The target is a MoaD/ThiS family protein from a Nitrososphaeria archaeon.

Target sequence: MVKVTVKAFATIREAIGEFGKISLEFPEQVTVKNLIEVLSKNFGEKFNSEVLDDNGLPKKTIKIFVNGRDIEFLDGLSTNLKDGDEVSLIPPIAGG

Starting antibody Fv, numbered sequentially along each chain: VH: DVKLVESGGGLVKLGGSLKLSCAASGFPINEKVMSWVRQTPEKRLELVAVINANLGRIYYPDTVKGRFTISRDNAQNTLYLQMSSLKSEDTALYYCARLDSGDGTERFYWGQGTTLTVSS VL: DVVMTQTPLSLPVSLGDQASISCRSSQSLLGSDGNYYLHWYLQKPGQSPKLLIYKASNRFSGVPDRFSGSGSGTDFTLKISRVEAEDLGVYFCSQTATPLTTFGGGTKLEIK

Predicted complex (target, then binder):
């Protein structure tokens, strides 16, 4: 069992509720891509419109962190998640 | 076992072009941050190109921007560096490097390197 | 680009001496997780650089405890408490706080 905590901020927080913090459990190894697919299925259009582009991939403006490190420095969407990992979804900073 | 083998280095005239290759084994190349890092005869290290996992975002330092192009062939599991408009300061040992992120070290796993010499 | 300034460029020592190498960055290396993304490498002749210290102060597996790293923000130090012959070579600091990794100019540790 792999238990992952998801933290969502700003408009993404509103899309997932639960004060922007939820826990998900997976029976086997999971990647960031798999996690995003599950969130899309669970929260539907509110999540999709904030996080995904027209191709179903995360928008380039959305930042995804695993335990506080941007996945850009990790394995991107292929980043493997471990039990107890924390994944943060951060929308772009609005305004200037 | 992870292995990176660079090839394609050689002697090239000023203004010339050369393409370096890096054959990777033991992991899918598109799932890791891959880089070309060069070491000059003065032993200075410089990352000259990086391509990120999956989405493939690419970065270049100003010293080579517009002259060097990194690419990868996921089917052949090979990383490339296309170099053009070569200058004498491009003379270096070129390493293929993978960024290891899984254990939190963010260390480079290095190949053996291939040498480019730019002559006048 | 983040400029890494490493001093000294050459550090002659006697075996058993303490050695100290400084690295300064042009901007803070603090990551969003609170870690400083500054690393130290040793390169021996004919070899690729090998990791010694990661995230300012963490020794990589197998690195002797005579190696220590410290610092924060923009100023970092590598210390060797008792230099041994196997420690000779060129030391580099590097940063991964930005997508374009940059390296210090190197410090050659050699016998006087």
């Amino acid at each position: 069992m792999v238990k992952v905590t998801v933290k969502a901020f700003a408009t993404i927080r509103e899309a997932i509720g639960e004060f922007g913090k939820i826990s998900l459990e997976f029976p086997e190894q999971v990647t960031v891509k798999n996690l995003i697919e599950v969130l899309s299925k669970n929260f539907g259009e509110k999540f999709n419109s904030e996080v995904l582009d027209d191709n179903g991939l995360p928008k380039k403006t959305i930042k995804i962190f695993v335990n506080g490190r941007d996945i850009e420095f990790l394995d991107g969407l292929s980043t493997n998640l471990k039990d107890g990992d924390e994944v943060s979804l951060i929308p772009p900073i609005a305004g200037g | 076992d992870v292995k990176l083998v660079e090839s394609g280095g050689g002697l090239v005239k000023l203004g010339g072009s050369l393409k370096l290759s890096c054959a990777a084994s033991g992991f899918p190349i598109n799932e890791k941050v891959m880089s070309w890092v060069r070491q000059t005869p003065e032993k200075r290290l410089e990352l000259v190109a990086v391509i990120n996992a999956n989405l493939g975002r690419i970065y270049y330092p100003d010293t080579v921007k517009g002259r060097f192009t990194i690419s990868r062939d996921n089917a052949q599991n090979t990383l490339y560096l296309q170099m053009s408009s070569l200058k004498s300061e491009d003379t270096a040992l070129y390493y293929c490097a993978r960024l290891d992120s899984g254990d939190g070290t963010e260390r480079f796993y290095w190949g053996q390197g291939t040498t480019l010499t730019v002559s006048s | 680009d983040v400029v890494m300034t490493q001093t000294p460029l050459s550090l002659p020592v006697s075996l058993g001496d303490q050695a100290s190498i400084s690295c300064r960055s042009s901007q803070s290396l603090l990551g969003s997780d609170g870690n400083y993304y500054l690393h130290w490498y040793l390169q021996k002749p004919g070899q690729s650089p090998k990791l010694l210290i990661y995230k300012a102060s963490n020794r990589f597996s197998g690195v002797p405890d005579r190696f220590s790293g410290s610092g924060s923000g923009t100023d970092f130090t590598l210390k060797i408490s008792r230099v041994e012959a196997e420690d000779l070579g060129v030391y580099f600091c590097s940063q991964t706080a930005t997508p374009l990794t940059t390296f210090g100019g190197g410090t050659k540790l050699e016998i006087k």

All structures and effects on binding described here are computed, and only experiments could confirm them.

## Variant 1: heavy-chain N30G and N52T

Heavy-chain N30, in CDR-H1, has no stable contact with the target, and N52, in CDR-H2, only grazes target E72. With glycine and threonine in their places, predicted binding is much weaker, and the starting design remains the parent sequence.

The variant cannot be placed reliably on the target. Such sparse contacts do not explain the loss, though either mutation might disturb the shape of its loop.

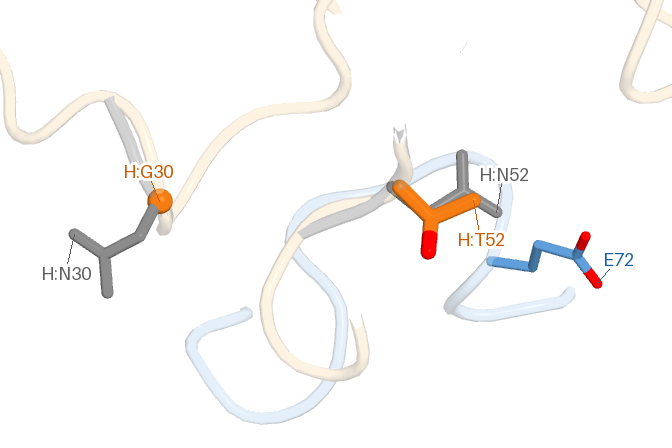
Heavy-chain N30G and N52T are overlaid on the parent pose near target E72, with old side chains in gray, new ones in orange and target residues in blue. Each close-up shows one of several predicted models, with close polar atoms joined by dashes; the discussion ignores those that don't recur across predictions.

## Variant 2: heavy-chain I29V and light-chain S32I

Heavy-chain I29 makes no lasting target contact, while light-chain S32, in CDR-L1, hydrogen bonds to the backbone of target G68. Predicted affinity increases, and both mutations enter the parent sequence.

Heavy-chain V29 also stays clear of the target. Light-chain I32 gives up the hydrogen bond and rests against target F65 and G68. Covering an aromatic ring with a nonpolar side chain plausibly accounts for the gain, although the two mutations are not tested separately.

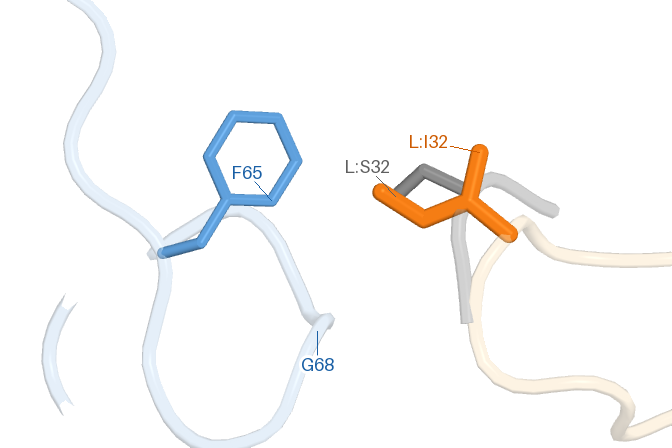
Light-chain S32I is shown with target F65 and G68.

## Variant 3: heavy-chain N54W and light-chain I32R

Heavy-chain N54, in CDR-H2, hydrogen bonds to target S78, and light-chain I32 lies against target F65 and G68. The predicted effect is about neutral, so the parent sequence stays.

Heavy-chain W54 keeps a hydrogen bond to target S78 and spreads over K33, G76 and L77. Light-chain R32 still reaches target F65 but leaves G68. Heavy-chain E31 gains a hydrogen bond to target S78, and heavy-chain L55 engages target K60. The extra contacts bring no net benefit, perhaps because one mutation offsets the other.

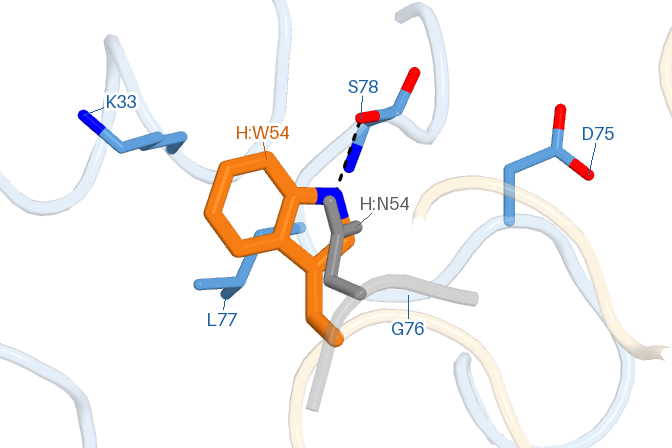
Heavy-chain N54W is shown with target K33, D75, G76, L77 and S78.

## Variant 4: light-chain I32M and T98E

Light-chain I32 covers target F65 and G68, and T98, in CDR-L3, just brushes target F73. Together the mutations are expected to hurt badly, and neither is kept.

No dependable pose emerges. Methionine preserves the nonpolar character of position 32, so a new charge beside the target's F73 ring may be the larger problem, but the pair does not establish that.

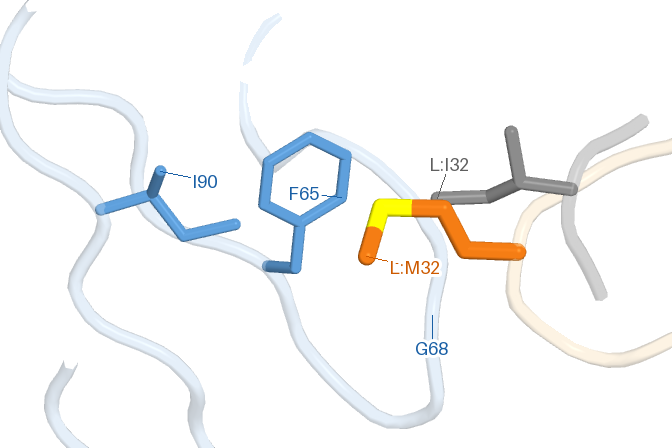
Light-chain I32M is shown with target F65, G68 and I90.

## Variant 5: light-chain G31N

Light-chain G31, in CDR-L1, has no side chain and no consistent contact with the target. With asparagine here, predicted binding is stronger, and G31N joins the parent sequence.

Light-chain N31 hydrogen bonds to the backbone of target G68, while a bond from heavy-chain R57 to the backbone of target K60 drops out. Glycine leaves the target's main chain accessible, which likely suits a small polar partner. The loop now has both a hydrogen bond to G68 and the nonpolar contact of light-chain I32.

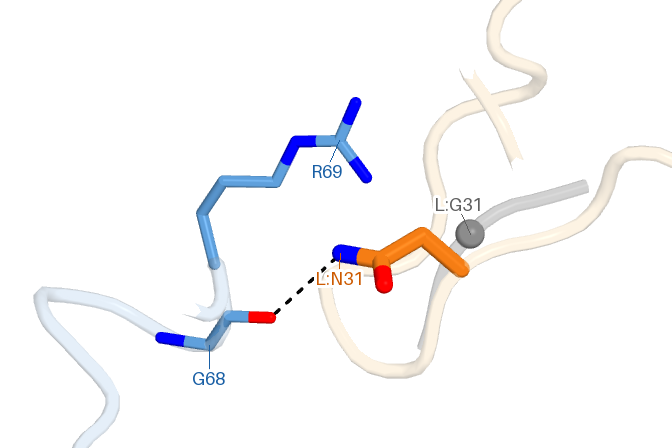
Light-chain G31N is shown with target G68 and R69.

## Variant 6: light-chain A97L

Light-chain A97, in CDR-L3, makes only marginal contact with target F73. Predicted affinity decreases sharply with leucine, and the parent sequence keeps alanine.

The model finds no convincing binding arrangement. Leucine might seem a natural partner for phenylalanine, but there is probably too little room for it, either against the target or among the antibody's own loops.

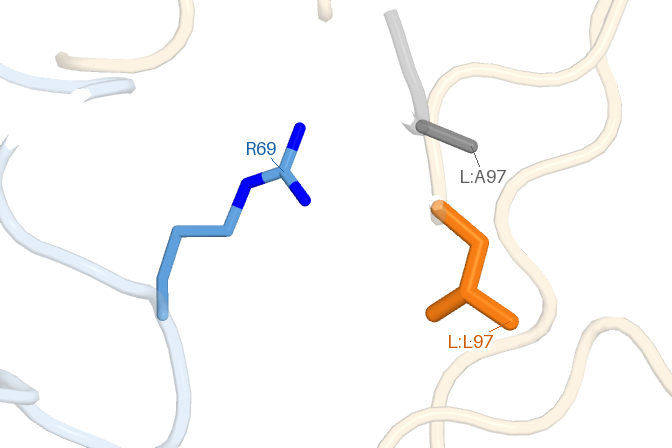
Light-chain A97L is shown with target R69.

## Variant 7: heavy-chain L99K and T105S

Both positions lie in CDR-H3, where heavy-chain L99 scarcely reaches target F73 and T105 has no regular target contact. The predicted effect is positive, and both mutations are carried into the parent sequence.

Heavy-chain K99 hydrogen bonds to the backbone of target F73, S105 remains off the target, and heavy-chain Y59 no longer packs against target E72. Lysine can reach out and donate a hydrogen bond where leucine cannot, which may outweigh its closeness to the positive charge of target R69. A contribution from T105S cannot be excluded.

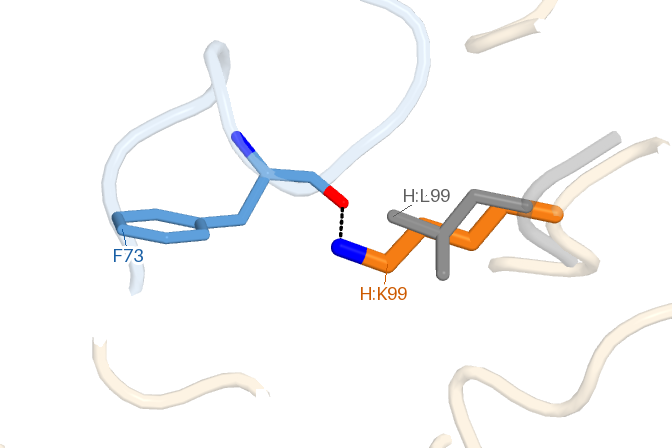
Heavy-chain L99K is shown with target F73.

## Variant 8: heavy-chain K99D and light-chain P99A

Heavy-chain K99 bonds to the backbone of target F73 and sits near target R69. Light-chain P99, in CDR-L3, presses against F73. Predicted binding is weaker, so the parent sequence is unchanged.

Heavy-chain D99 only skims target D75, and light-chain A99 hardly meets target F73. Heavy-chain E106 loses its salt bridge to target R69, and heavy-chain S101 lets go of target L74 and D75. Heavy-chain N52 gains a bond to the target's E72 backbone, but heavy-chain D103 comes close to the like-charged target D75. Added negative charge may unsettle CDR-H3 beside that aspartate, and the reduced packing on F73 could add to the cost.

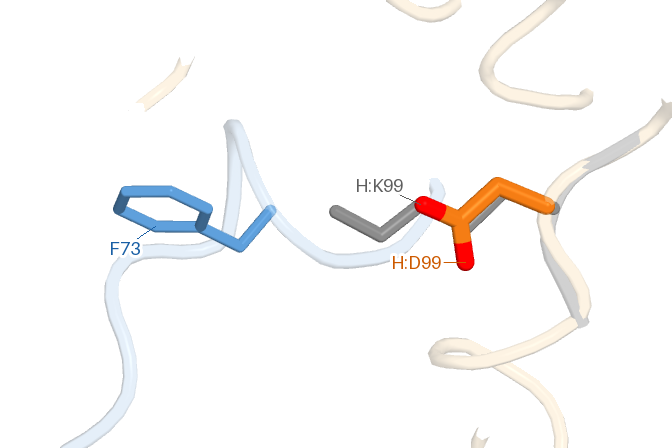
Heavy-chain K99D is shown with target F73.

## Variant 9: light-chain P99Y

The ring of light-chain P99 rests on target F73. Exchanging it for tyrosine leaves predicted affinity essentially unchanged, and proline stays in the parent sequence.

Light-chain Y99 packs against target E72 and F73 and hydrogen bonds to D70. Heavy-chain N52 gains a bond to the target's E72 backbone, while heavy-chain R57 approaches the like-charged target K63. The position evidently has room for a large ring, but the added contacts may only balance that repulsion or the loss of proline's rigidity.

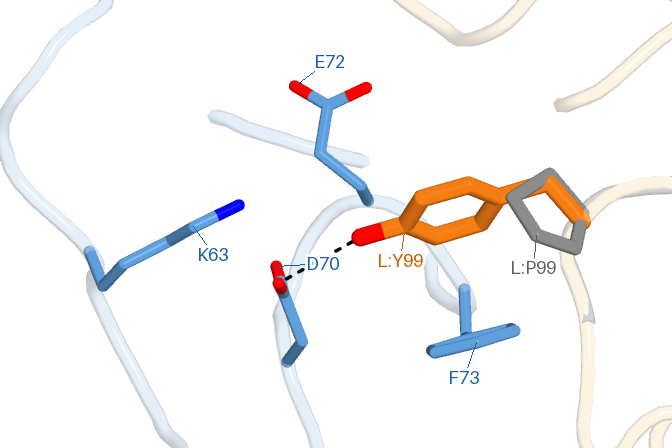
Light-chain P99Y is shown with target K63, D70, E72 and F73.

## Variant 10: heavy-chain E106D and light-chain Y37Q

Both residues meet target R69: heavy-chain E106, in CDR-H3, through a salt bridge, and light-chain Y37, in CDR-L1, through packing. The predicted effect is strongly negative, and the variant is set aside.

Its position on the target is uncertain. Aspartate keeps the charge but has less reach, and glutamine lacks a flat aromatic face for the arginine to lie against. Either change could loosen the hold on R69.

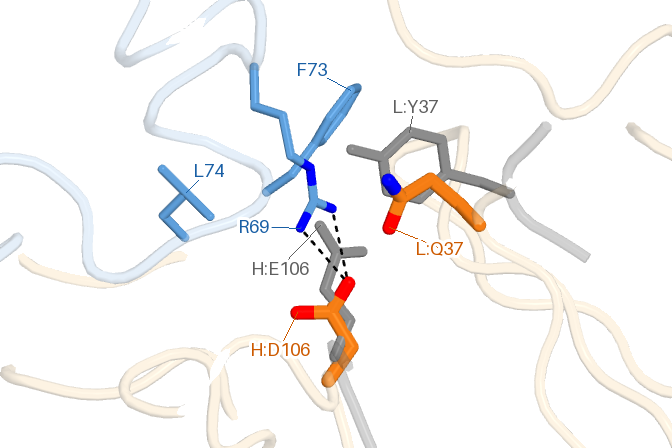
Heavy-chain E106D and light-chain Y37Q are shown with target R69, F73 and L74.

## Variant 11: light-chain D33E and P99G

Light-chain D33, in CDR-L1, sits against target G68, and light-chain P99 against target F73. Predicted affinity decreases steeply, and the parent sequence stands.

The complex cannot be modelled with confidence. Glycine removes the side chain that meets F73 and makes CDR-L3 more flexible, while the longer glutamate may fit poorly against the target's backbone. Their shares of the loss are unknown.

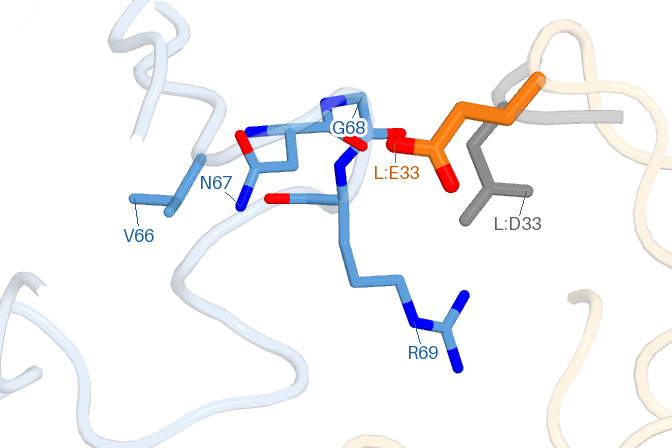
Light-chain D33E is overlaid on the parent pose beside target V66, N67, G68 and R69.

## Variant 12: light-chain N31W and D33H

Light-chain N31 hydrogen bonds to the backbone of target G68, and D33 packs against the same residue. With two aromatic side chains in their places, predicted binding is far weaker, and neither is adopted.

Light-chain W31 retains the backbone bond and adds packing on target R69 and F73, but H33 only grazes target N67 and G68. Light-chain T96 gains a hydrogen bond to target R69, and heavy-chain R57 moves near target K63, another positive charge. These contacts do not readily explain so large a drop. Crowding, or the removal of an acid near R69, may contribute.

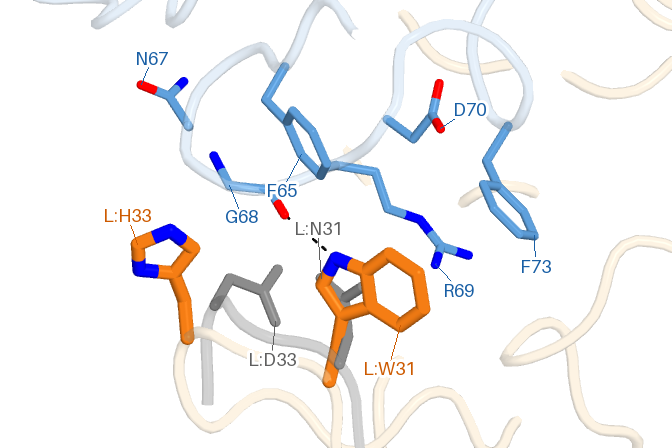
Light-chain N31W and D33H are shown with target F65, N67, G68, R69, D70 and F73.

## Variant 13: light-chain N31D and P99M

In the parent sequence, light-chain N31 bonds to the target's G68 backbone and light-chain P99 contacts target F73. The pair is expected neither to help nor to hurt appreciably, and it is not carried forward.

Light-chain D31 trades the backbone bond for a salt bridge with target R69, and M99 packs on target E72 and F73. Light-chain I32 slips off target G68. The new charge pair may simply make up for the contacts lost at G68.

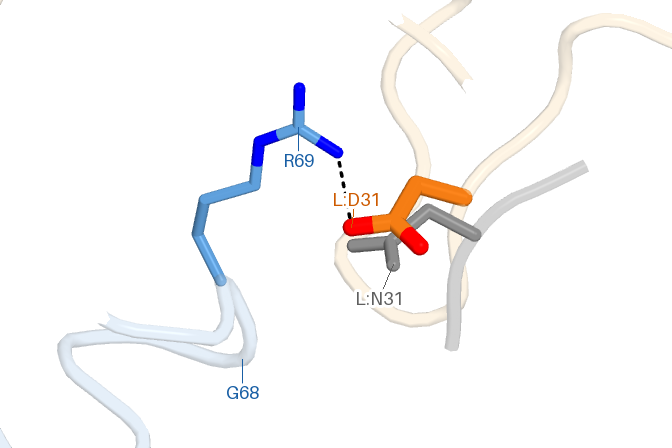
Light-chain N31D is shown with target G68 and R69.

## Variant 14: heavy-chain R57H

Heavy-chain R57, in CDR-H2, hydrogen bonds to the backbone of target K60 in the current parent model. Predicted binding is about as strong with histidine, and the parent sequence retains arginine.

Heavy-chain H57 loses that bond and makes only a glancing contact with target E72. The arginine's partners vary from model to model, which suggests that it contributes little.

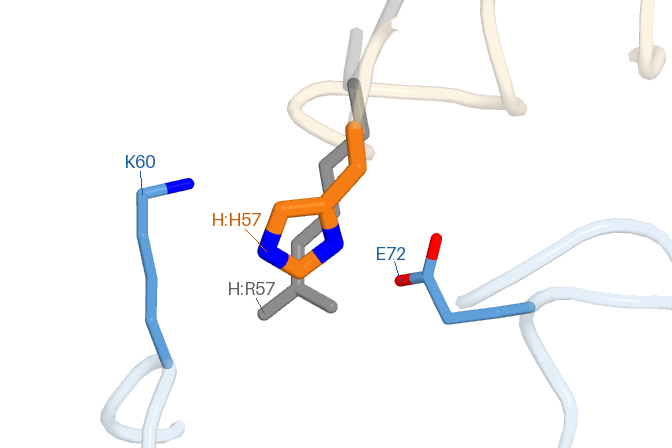
Heavy-chain R57H is shown with target K60 and E72.

## Variant 15: heavy-chain K32T and light-chain P99G

Heavy-chain K32, in CDR-H1, packs against target D75 and forms a salt bridge with it, while light-chain P99 lies on target F73. These mutations are expected to hurt greatly, and both are discarded.

Heavy-chain T32 has no persistent target contact, and light-chain G99 barely reaches target R69 and F73. The antibody shifts, bringing heavy-chain V50 and Y59 onto target F73 and heavy-chain R57 onto target K60. Heavy-chain E31 leaves target S78, and heavy-chain N54 loses its bonds to the backbone of target L77 and S78. Removing two separate points of attachment probably lets the pose slide.

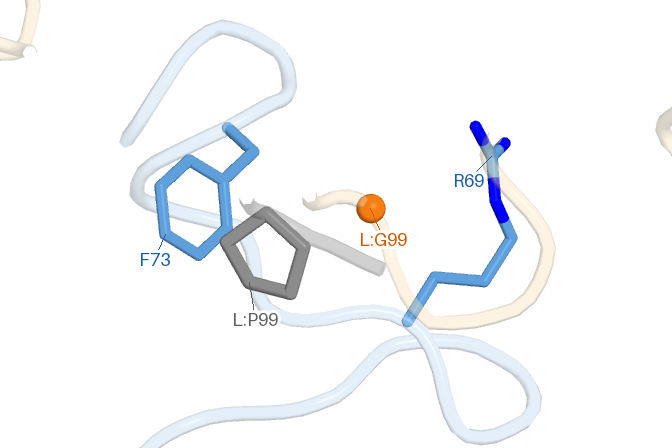
Light-chain P99G is shown with target R69 and F73, with the parent antibody overlaid on the new pose.

## Variant 16: light-chain Y37D

The aromatic ring of light-chain Y37 packs against target R69. With aspartate there, the predicted effect is severely negative, so tyrosine remains in the parent sequence.

No trustworthy pose is found, and this time a single mutation is responsible. An opposite charge apparently cannot replace the ring's reach and broad surface. This also fits the result for the variant containing light-chain Y37Q.

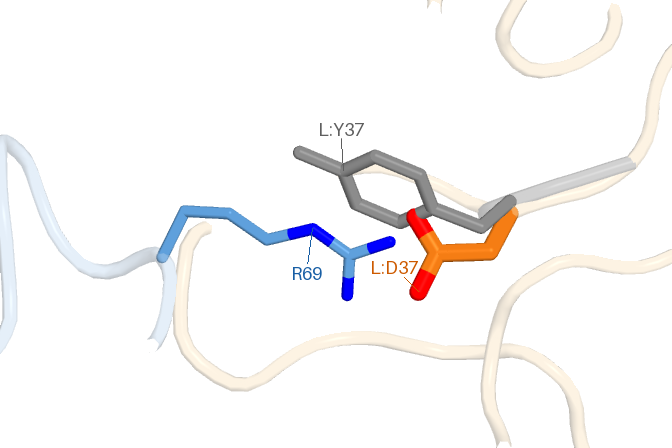
Light-chain Y37D is overlaid on the parent pose beside target R69.

## Variant 17: heavy-chain K99F and light-chain Y37D

Heavy-chain K99 bonds to the backbone of target F73 near R69, and light-chain Y37 supports that same target arginine. Predicted affinity decreases heavily, leaving the parent sequence as it is.

The variant has no well-defined pose. Phenylalanine cannot donate lysine's hydrogen bond, but Y37D alone already causes a loss of this kind, so little can be concluded about K99F.

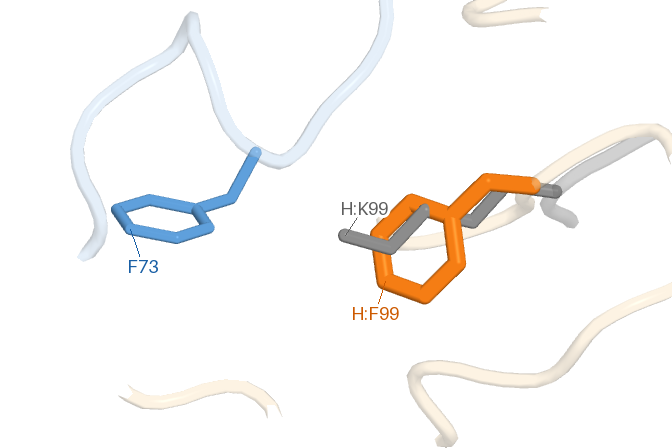
Heavy-chain K99F is overlaid on the parent pose beside target F73.

## What the predictions favor

The best design is variant 7, which carries heavy-chain I29V, L99K and T105S with light-chain G31N and S32I. Its interface is modelled with confidence, and its predicted binding is much stronger than that of the starting design.

Final sequence: VH: DVKLVESGGGLVKLGGSLKLSCAASGFPVNEKVMSWVRQTPEKRLELVAVINANLGRIYYPDTVKGRFTISRDNAQNTLYLQMSSLKSEDTALYYCARKDSGDGSERFYWGQGTTLTVSS VL: DVVMTQTPLSLPVSLGDQASISCRSSQSLLNIDGNYYLHWYLQKPGQSPKLLIYKASNRFSGVPDRFSGSGSGTDFTLKISRVEAEDLGVYFCSQTATPLTTFGGGTKLEIK

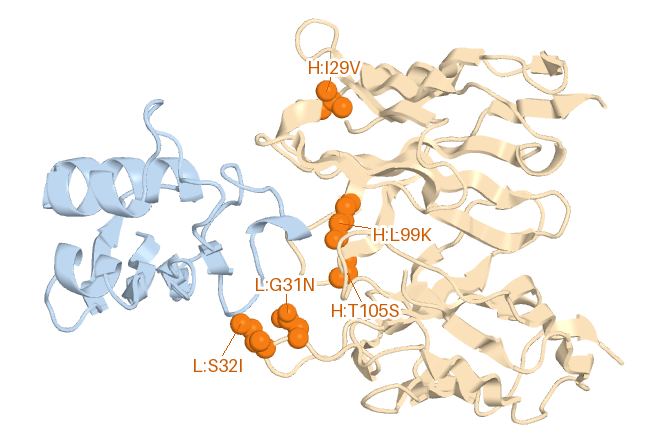
The final complex is shown with the target in pale blue, the antibody in pale orange and the side chains that differ from the start as orange spheres.

The modelled interface centers on the target's F65 to S78 stretch. At target F65 and G68, the predictions favor a small hydrogen-bonding residue at light-chain 31 and a nonpolar one such as isoleucine at 32, with D33 retained. Target R69 is best served by the aromatic ring of light-chain Y37, the clearest single requirement, alongside the salt bridge from heavy-chain E106.

Target F73 takes a backbone hydrogen bond from heavy-chain K99 and packing from light-chain 99, where proline, tyrosine and methionine all appear acceptable. Target D75 pairs with the positive charge of heavy-chain K32 and the hydroxyl of heavy-chain S101, while heavy-chain N54 supplies hydrogen bonds to target L77 and S78. Heavy-chain 57 seems less demanding.

The predictions argue against replacing light-chain Y37 with a smaller polar residue or enlarging light-chain A97 to leucine. On evidence from paired mutations only, they also disfavor glycine or alanine at light-chain 99, glutamate at light-chain 98, aspartate at heavy-chain 99, changes to light-chain D33, loss of heavy-chain K32, and heavy-chain N30G with N52T. Larger side chains that add contacts do not by themselves raise predicted affinity.